Side-chain replacements in a nanobody against Orientia TPR repeat-containing protein 07

Target, TPR repeat-containing protein 07 from Orientia (possibly one domain of it): MQDKARLAEKHFYVGVSFLKLNKYQEAIENFDLAIKYKPNYSEAYVNKGFCLDSLGQQQAAIENFDLAIKYNPNYANAYDNKGFCLGKLGQL

Starting nanobody, numbered sequentially rather than by an antibody scheme: QVQLVESGGGLVQPGGRLRLSCAASGFTSNNYLMQWYRQSPGTERELVAAIVISVNHTDYGDSVKGRFTISRDNAKTTVYLEMNSLKPEDTATYYCSAFQGLTEYWGRGTQVTVSS

Here is the predicted structure of the unmutated complex.
């Protein structure tokens, strides 16, 4: 299954393409496929969280940011996105 | 070292067509997103089209869908923007951009002017 990492990356970049065009649901579907092939894919979790936050699903977004931090505790972007999302919920 | 060089801009009448090219070099793999953005004076950059190089997945901004086509050559070193049915509102500087990993790379831009 050496191809799983390549499949994860392909779906990740398709997800990013949708995300940059504000097609958040389509982006989430591709980030989920990226995560299926690479369950520790911190970048996919962060971008999925961003899409969820953009759709108004802040608590689900925070769950994904937390998973991104779990798999990469030094991922500054995940902390930044979590903080912004918590601010929307009024907890900051 | 990643380099992006745009070409193919120019002056064209409404209803006309142009083909922009973006020559890409310095990438270590085909896993990246190539994009065309455009910007008119006094506006923010607008994403026009995107292509995932490794799988030829394409997507478009609503304002150009059906009129513009993004593609790549077989060697995956050049990305094109075929612009049909051009309108005065398409007048802008067009930028080639690449996203790989966490990094965005930018070309210098090429001017497209659609004058009535």
């Amino acid at each position: 299954m050496q191809d799983k990492a390549r499949l994860a990356e392909k779906h990740f970049y398709v997800g990013v393409s949708f995300l940059k065009l504000n097609k958040y649901q389509e982006a989430i579907e591709n980030f989920d496929l990226a995560i299926k092939y690479k369950p520790n894919y911190s970048e996919a979790y962060v971008n999925k969280g961003f899409c969820l936050d953009s759709l108004g699903q802040q608590q689900a977004a925070i769950e994904n940011f937390d998973l991104a931090i779990k798999y990469n505790p030094n991922y500054a972007n995940a902390y930044d996105n979590k903080g912004f999302c918590l601010g929307k919920l009024g907890q900051l | 070292q990643v380099q992006l060089v745009e070409s193919g801009g120019g002056l064209v009448q409404p209803g006309g067509r142009l083909r922009l090219s973006c020559a890409a070099s310095g990438f270590t793999s085909n896993n990246y997103l190539m994009q065309w953005y455009r910007q008119s004076p006094g506006t923010e950059r607008e994403l026009v089209a995107a292509i995932v190089i490794s799988v030829n997945h394409t997507d478009y901004g609503d304002s150009v869908k059906g009129r513009f086509t993004i593609s790549r050559d077989n060697a995956k070193t050049t990305v094109y923007l075929e612009m049909n049915s051009l309108k005065p509102e398409d007048t802008a500087t067009y930028y080639c951009s690449a996203f790989q990993g966490l990094t965005e790379y930018w070309g210098r831009g090429t001017q497209v002017t659609v004058s009535s």

The site was largely helical, with target Tyr13, Val14, Val16, Phe18 and Leu21 forming a hydrophobic patch bordered by Glu9, Lys10, Lys20 and Lys23. Nothing was measured in the laboratory; all structures and outcomes were computed. Every replacement was made in the binder, starting from the best design so far.

Step 1. V55D+L102V changed Val55 in CDR2, which rested against target Lys10, and Leu102 in CDR3, which grazed target Glu43 and Tyr75. The pair boosted predicted affinity and was kept. Asp55 added a salt bridge to Lys10 while Val102 remained peripheral, suggesting that charge pairing helped.

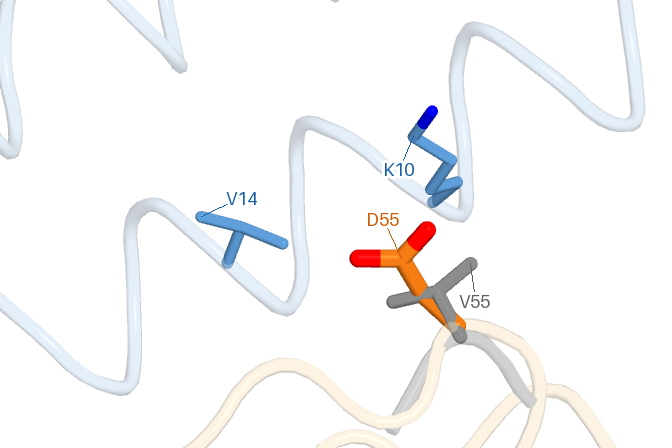
V55D near target Lys10 and Val14, with the old side chain gray, the new one orange and target residues blue. These views use one predicted model apiece and draw its polar contacts as dashes; the text counts only contacts that most of the models share.

Step 2. Y32W+A50H+D59S+E104F altered Tyr32 (CDR1) and Ala50 (CDR2), which brushed target Tyr13 and Ser17 respectively, Asp59 (CDR2), which lay against target Phe18 and Leu21, and Glu104 (CDR3), which paired with target Lys20. The variant was classed as strongly affinity-reducing in the prediction. No reliable complex emerged; added bulk and the lost salt bridge were plausible causes.

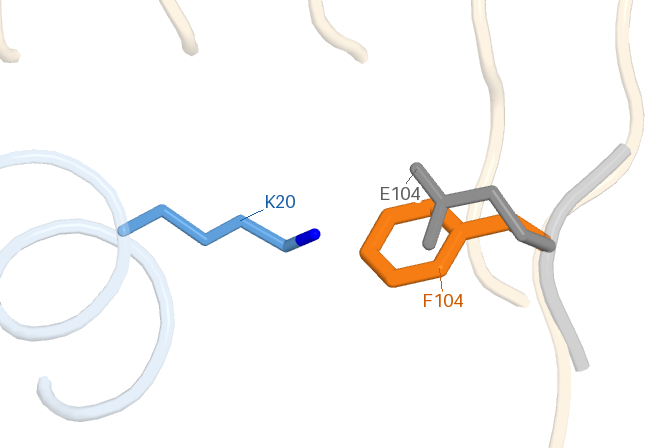
E104F beside target Lys20, laid onto the earlier design's pose.

Step 3. H57V+E104D replaced His57 in CDR2, which touched target Val14 and Phe18, and shortened the acidic partner of target Lys20. Relative to the best design so far, the predicted interaction became much weaker. The binder could not be placed with confidence, and the cause remained unclear.

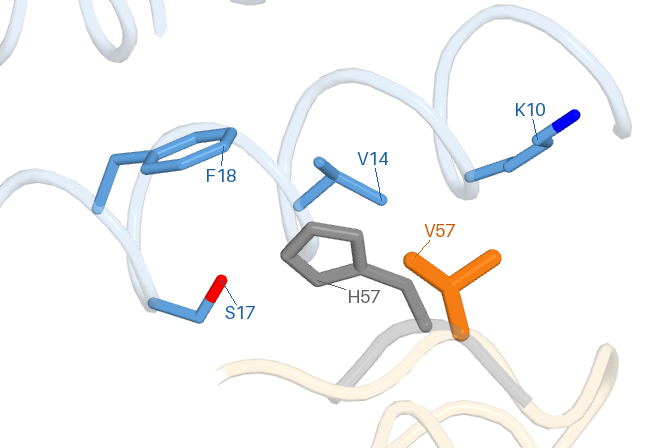
H57V with target Lys10, Val14, Ser17 and Phe18.

Step 4. Y32L+H57V+D59I+E104D repeated those replacements while also changing Tyr32, at the edge of target Tyr13, and Asp59, against target Phe18 and Leu21. Predicted binding rose, and all four were carried forward. Ile59 covered target Val14, Ser17 and Phe18, Val57 touched Val14, and Asp104 kept the Lys20 salt bridge. Given step 3, the rescue came from Y32L, D59I or both. Isoleucine probably suited this hydrophobic surface better than a charged side chain.

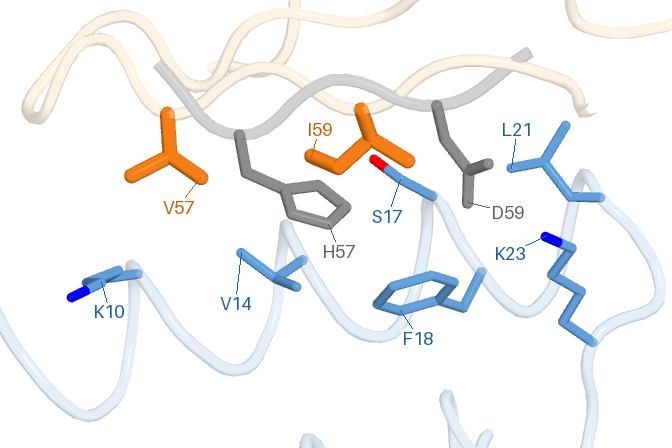
D59I and H57V with target Val14, Ser17, Phe18 and Leu21.

Step 5. I59A+G101L trimmed Ile59, which covered target Val14, Ser17 and Phe18, and enlarged Gly101 in CDR3, whose backbone hydrogen-bonded to target Tyr13. The variant's modelled binding fell far short of the best design so far. No dependable arrangement was found. Alanine may have left the patch exposed, or leucine may have crowded the loop.

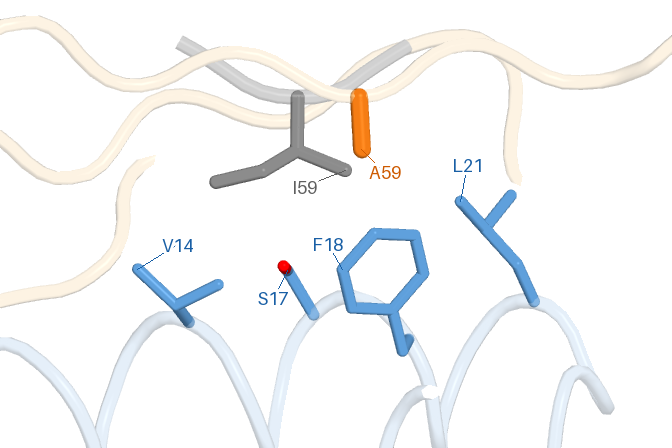
I59A with target Val14, Ser17, Phe18 and Leu21.

Step 6. S54V+D55L+G101R+D104F changed Ser54 (CDR2) and Gly101, whose backbones bonded to target Arg6 and Tyr13, and Asp55 and Asp104, by then salt-bridged to target Arg6 and Lys20. The variant was predicted to be a much worse binder. Its placement was uncertain. Removing two acids and adding arginine probably suited this basic site poorly.

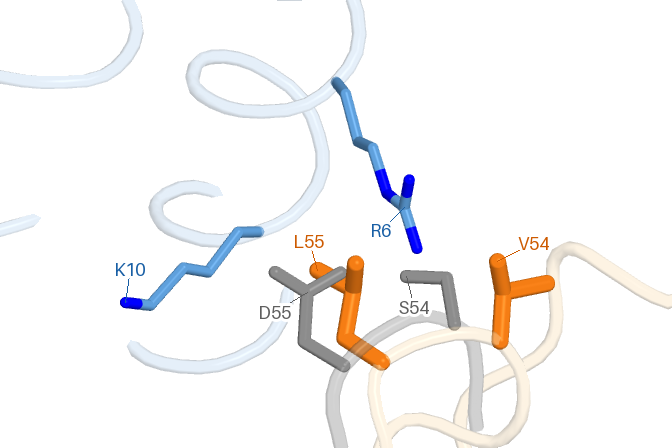
D55L and S54V near target Arg6 and Lys10.

Step 7. D55S+V102L replaced Asp55, which engaged target Arg6 and Lys10, and Val102, which lay against target Tyr75. The replacements compromised predicted affinity. Ser55 still touched Lys10 and Leu102 still touched Tyr75, leaving the missing Arg6 salt bridge as the likelier explanation.

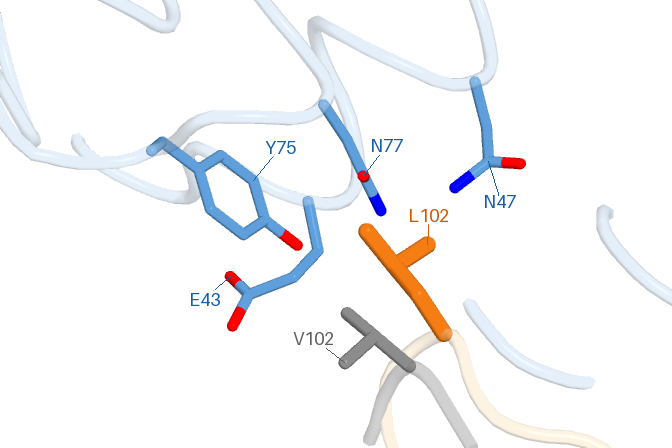
V102L with target Glu43, Asn47, Tyr75 and Asn77.

Step 8. S54L+F99M changed Ser54, backbone-bonded to target Arg6, and Phe99 in CDR3, which contacted target Phe12, Tyr13, Val16 and Lys20. The prediction classed the pair as affinity-enhancing, and it was retained. Leu54 only skimmed Arg6, and Met99 kept just Tyr13 and Val16. However, binder Leu33 gained target Val16, and binder Val102 gained target Phe12 and Glu43. Flexible methionine may have let its neighbours settle closer, although other contacts were lost and neither replacement was tested alone.

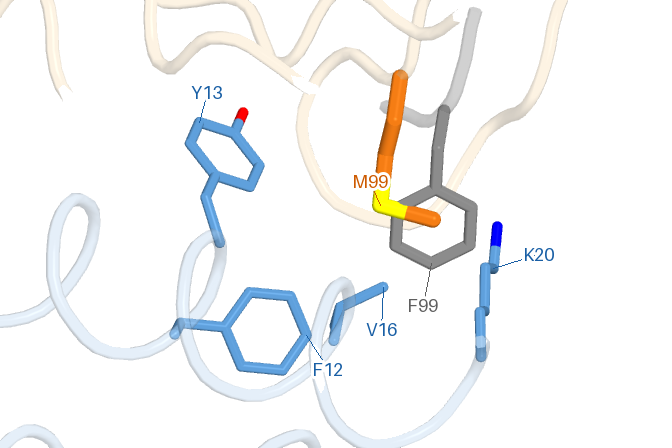
F99M with target Phe12, Tyr13, Val16 and Lys20.

Step 9. L33E+L54Y+D55V+G101E altered Leu33 in CDR1, against target Tyr13 and Val16, Leu54 and Asp55, near target Arg6, and Gly101, bonded to Tyr13. The computed interaction became far weaker, with no trustworthy binding geometry. Placing charge on a hydrophobic surface while removing a salt bridge could have been responsible.

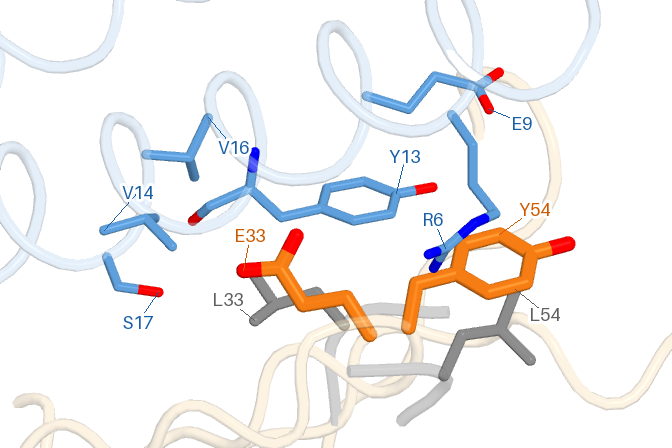
L33E and L54Y near target Arg6, Tyr13 and Val16, laid onto the earlier design's pose.

Step 10. L32Y+D55V restored the starting residues in place of Leu32, which brushed target Tyr13, and Asp55, which paired with target Arg6. Predicted binding dropped sharply. Tyr32 stayed marginal, Val55 touched only target Lys10, and binder Leu33 and Val102 lost target Val16 and Phe12. The result again suggested a need for an acid at position 55.

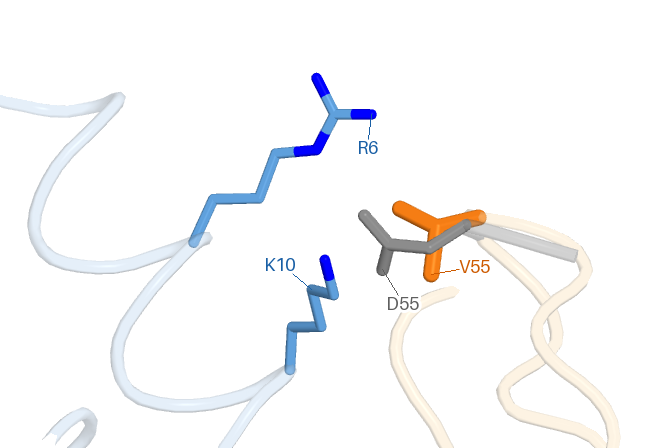
D55V with target Arg6 and Lys10.

Step 11. N31L+L33R replaced Asn31 in CDR1, which hydrogen-bonded to target Glu9 and, through a backbone bond, Tyr13, and Leu33, which covered Tyr13 and Val16. In modelled binding, the variant greatly underperformed the best design so far. No convincing complex formed. Leucine lacked asparagine's hydrogen-bonding amide, and arginine probably fitted the nonpolar surface poorly.

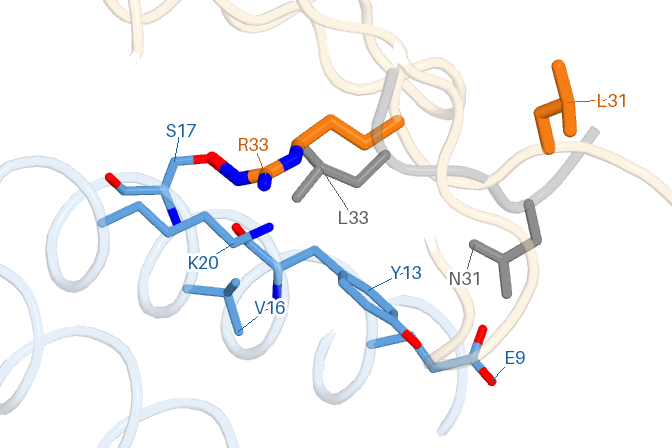
L33R and N31L with target Glu9, Tyr13 and Val16.

Step 12. N31Y+L33V revisited Asn31, bonded to target Glu9 and Tyr13, and Leu33, against Tyr13 and Val16. This variant was expected to be a far poorer binder. Tyr31 made no stable contact with the target and Val33 reached only Tyr13, suggesting that lost hydrogen bonds and shorter reach were costly.

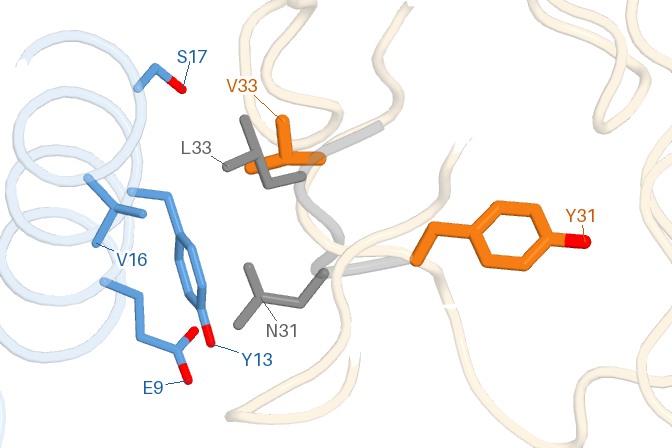
L33V and N31Y with target Glu9, Tyr13, Val16 and Ser17.

Step 13. L32E+L33A+G101A+D104E changed Leu32, Leu33 and Gly101, all adjoining target Tyr13, and Asp104, now only lightly touching target Lys20. The combination reduced predicted affinity. Glu32 leaned on Tyr13, Ala101 kept the backbone bond, and Glu104 formed a salt bridge with Lys20. Ala33, however, missed target Val16 and binder Asn31 lost its hydrogen bonds, which apparently outweighed the gains.

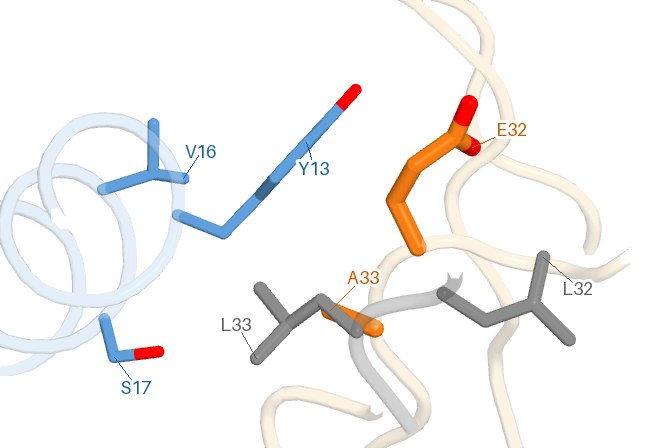
L33A and L32E with target Tyr13, Val16 and Ser17.

Step 14. V52M+D55Y enlarged Val52 in CDR2, against target Tyr13, and Asp55, which engaged target Arg6 and Lys10. The computed classification was strongly affinity-reducing. Both new side chains touched Lys10, but the Arg6 salt bridge vanished and binder Ile59 lost target Phe18. Extra bulk evidently did not substitute for charge pairing.

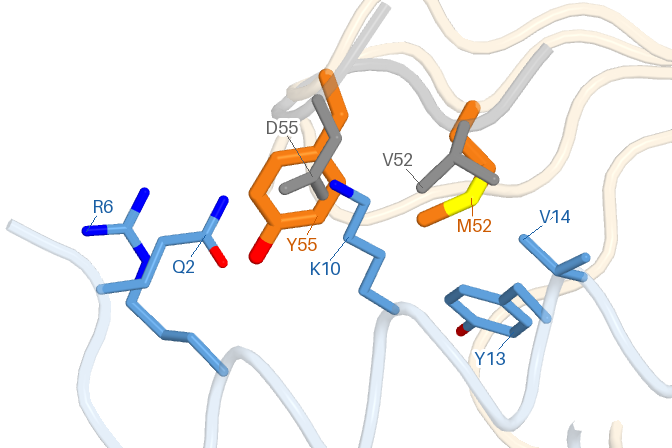
V52M and D55Y with target Arg6, Lys10 and Tyr13.

Step 15. L33V+V52Y shortened Leu33, against target Tyr13 and Val16, and enlarged Val52, also against Tyr13. The predicted interaction was much weaker than for the best design so far. Val33 again missed Val16, while Tyr52 added target Lys10. Binder Asn31, Ile59 and Val102 all lost contacts, so the ring may have shifted the binder.

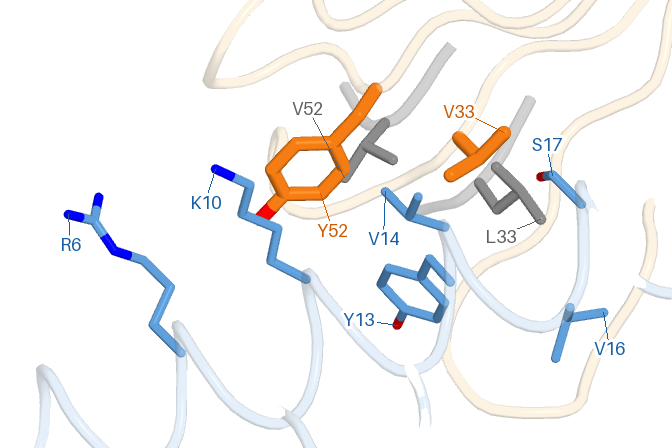
V52Y and L33V with target Lys10, Tyr13 and Val16.

Step 16. A50V+G101A enlarged Ala50, which grazed target Ser17, and Gly101, bonded to target Tyr13. Modelled binding fell steeply. Val50 pressed against Ser17 and Ala101 kept its bond, but binder Leu33 lost target Val16, binder Val52 lost Tyr13, and binder Asp55 switched from target Arg6 to Lys10. Even small additions here may have displaced the neighbouring contacts.

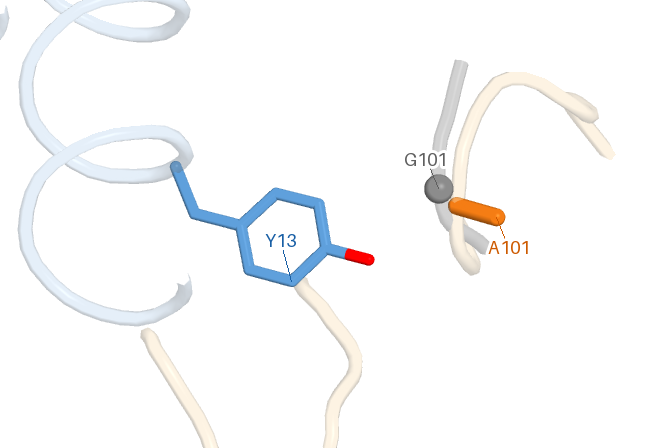
G101A beside target Tyr13.

Step 17. L33Q+Q35K+G101F+D104E altered Leu33 and Gly101, both contacting target Tyr13, and Gln35 (CDR1) and Asp104, both at the margin of target Lys20. Predicted binding lagged far behind the best design so far, and no position on the target was well supported. Repulsion between binder Lys35 and target Lys20, or crowding by Phe101, may have contributed.

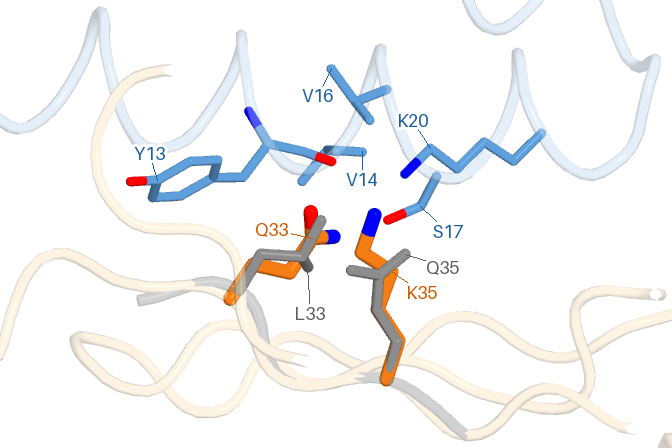
L33Q and Q35K with target Tyr13, Val16 and Lys20, laid onto the earlier design's pose.

Step 18. L33K+D55Y replaced Leu33, against target Tyr13 and Val16, and Asp55, paired with target Arg6. The variant was predicted to be a worse binder. Lys33 touched Tyr13 and hydrogen-bonded to target Ser17, while Tyr55 lay against target Leu7 and Lys10. These contacts seemingly offset only part of the loss at Val16 and Arg6.

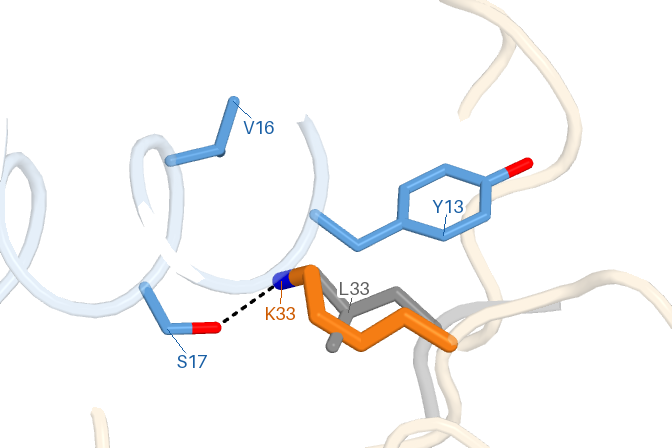
L33K with target Tyr13, Val16 and Ser17.

Step 19. I59D+M99Y changed Ile59, covering target Val14, Ser17 and Phe18, and Met99, against target Tyr13 and Val16. The pair severely compromised predicted affinity, leaving no credible complex. Both aspartate at 59 and an aromatic ring at 99 had been compatible with the starting complex, so the cause may have lain in their new surroundings or in tyrosine's hydroxyl.

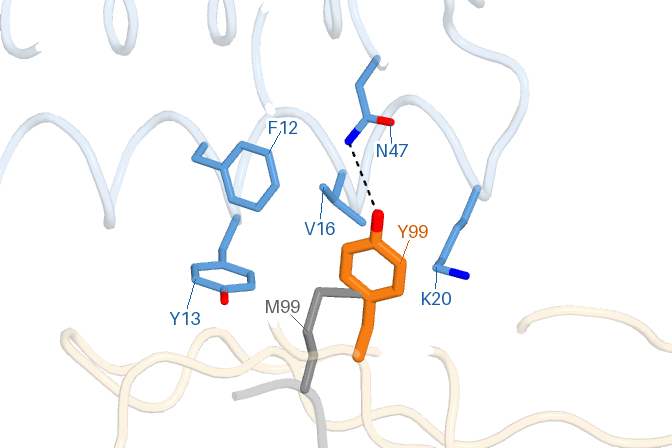
M99Y with target Phe12, Tyr13, Val16 and Lys20.

The best design overall came from step 8 and carried Y32L+S54L+V55D+H57V+D59I+F99M+L102V+E104D. Its interface was confidently modelled, and its predicted binding was far better than that of the starting nanobody.

Final sequence: QVQLVESGGGLVQPGGRLRLSCAASGFTSNNLLMQWYRQSPGTERELVAAIVILDNVTIYGDSVKGRFTISRDNAKTTVYLEMNSLKPEDTATYYCSAMQGVTDYWGRGTQVTVSS

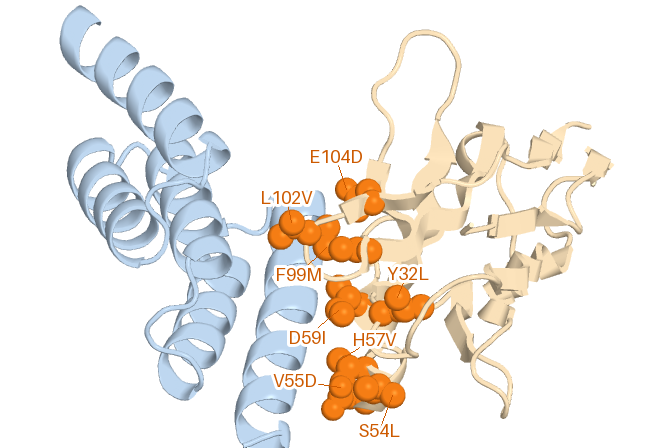
The final complex, with the target pale blue, the binder pale orange and side chains that differ from the start as orange spheres.

Because replacements always came in groups, preferences at single positions remained inferences. The predictions favored medium-sized nonpolar side chains over the target's hydrophobic patch: binder Leu33 and Met99 on Tyr13 and Val16, Val52 on Tyr13, Ile59 on Val14, Ser17 and Phe18, and Val102 on Phe12 and Glu43. Around this core, they favored an acid at binder position 55 for target Arg6 and Lys10, Asn31 for hydrogen bonds to target Glu9 and Tyr13, and Gly101 for a backbone bond to Tyr13. The unchanged binder framework also took part, with Leu47 against target Ser17, Lys20 and Leu21, Tyr37 hydrogen-bonded to Lys20, and Asp62 paired with Lys23. The predictions argued against removing the charge at binder position 55, replacing Asn31, placing shorter, polar or charged residues at 33, shrinking Ile59, and adding bulk at 50, 52 or 101.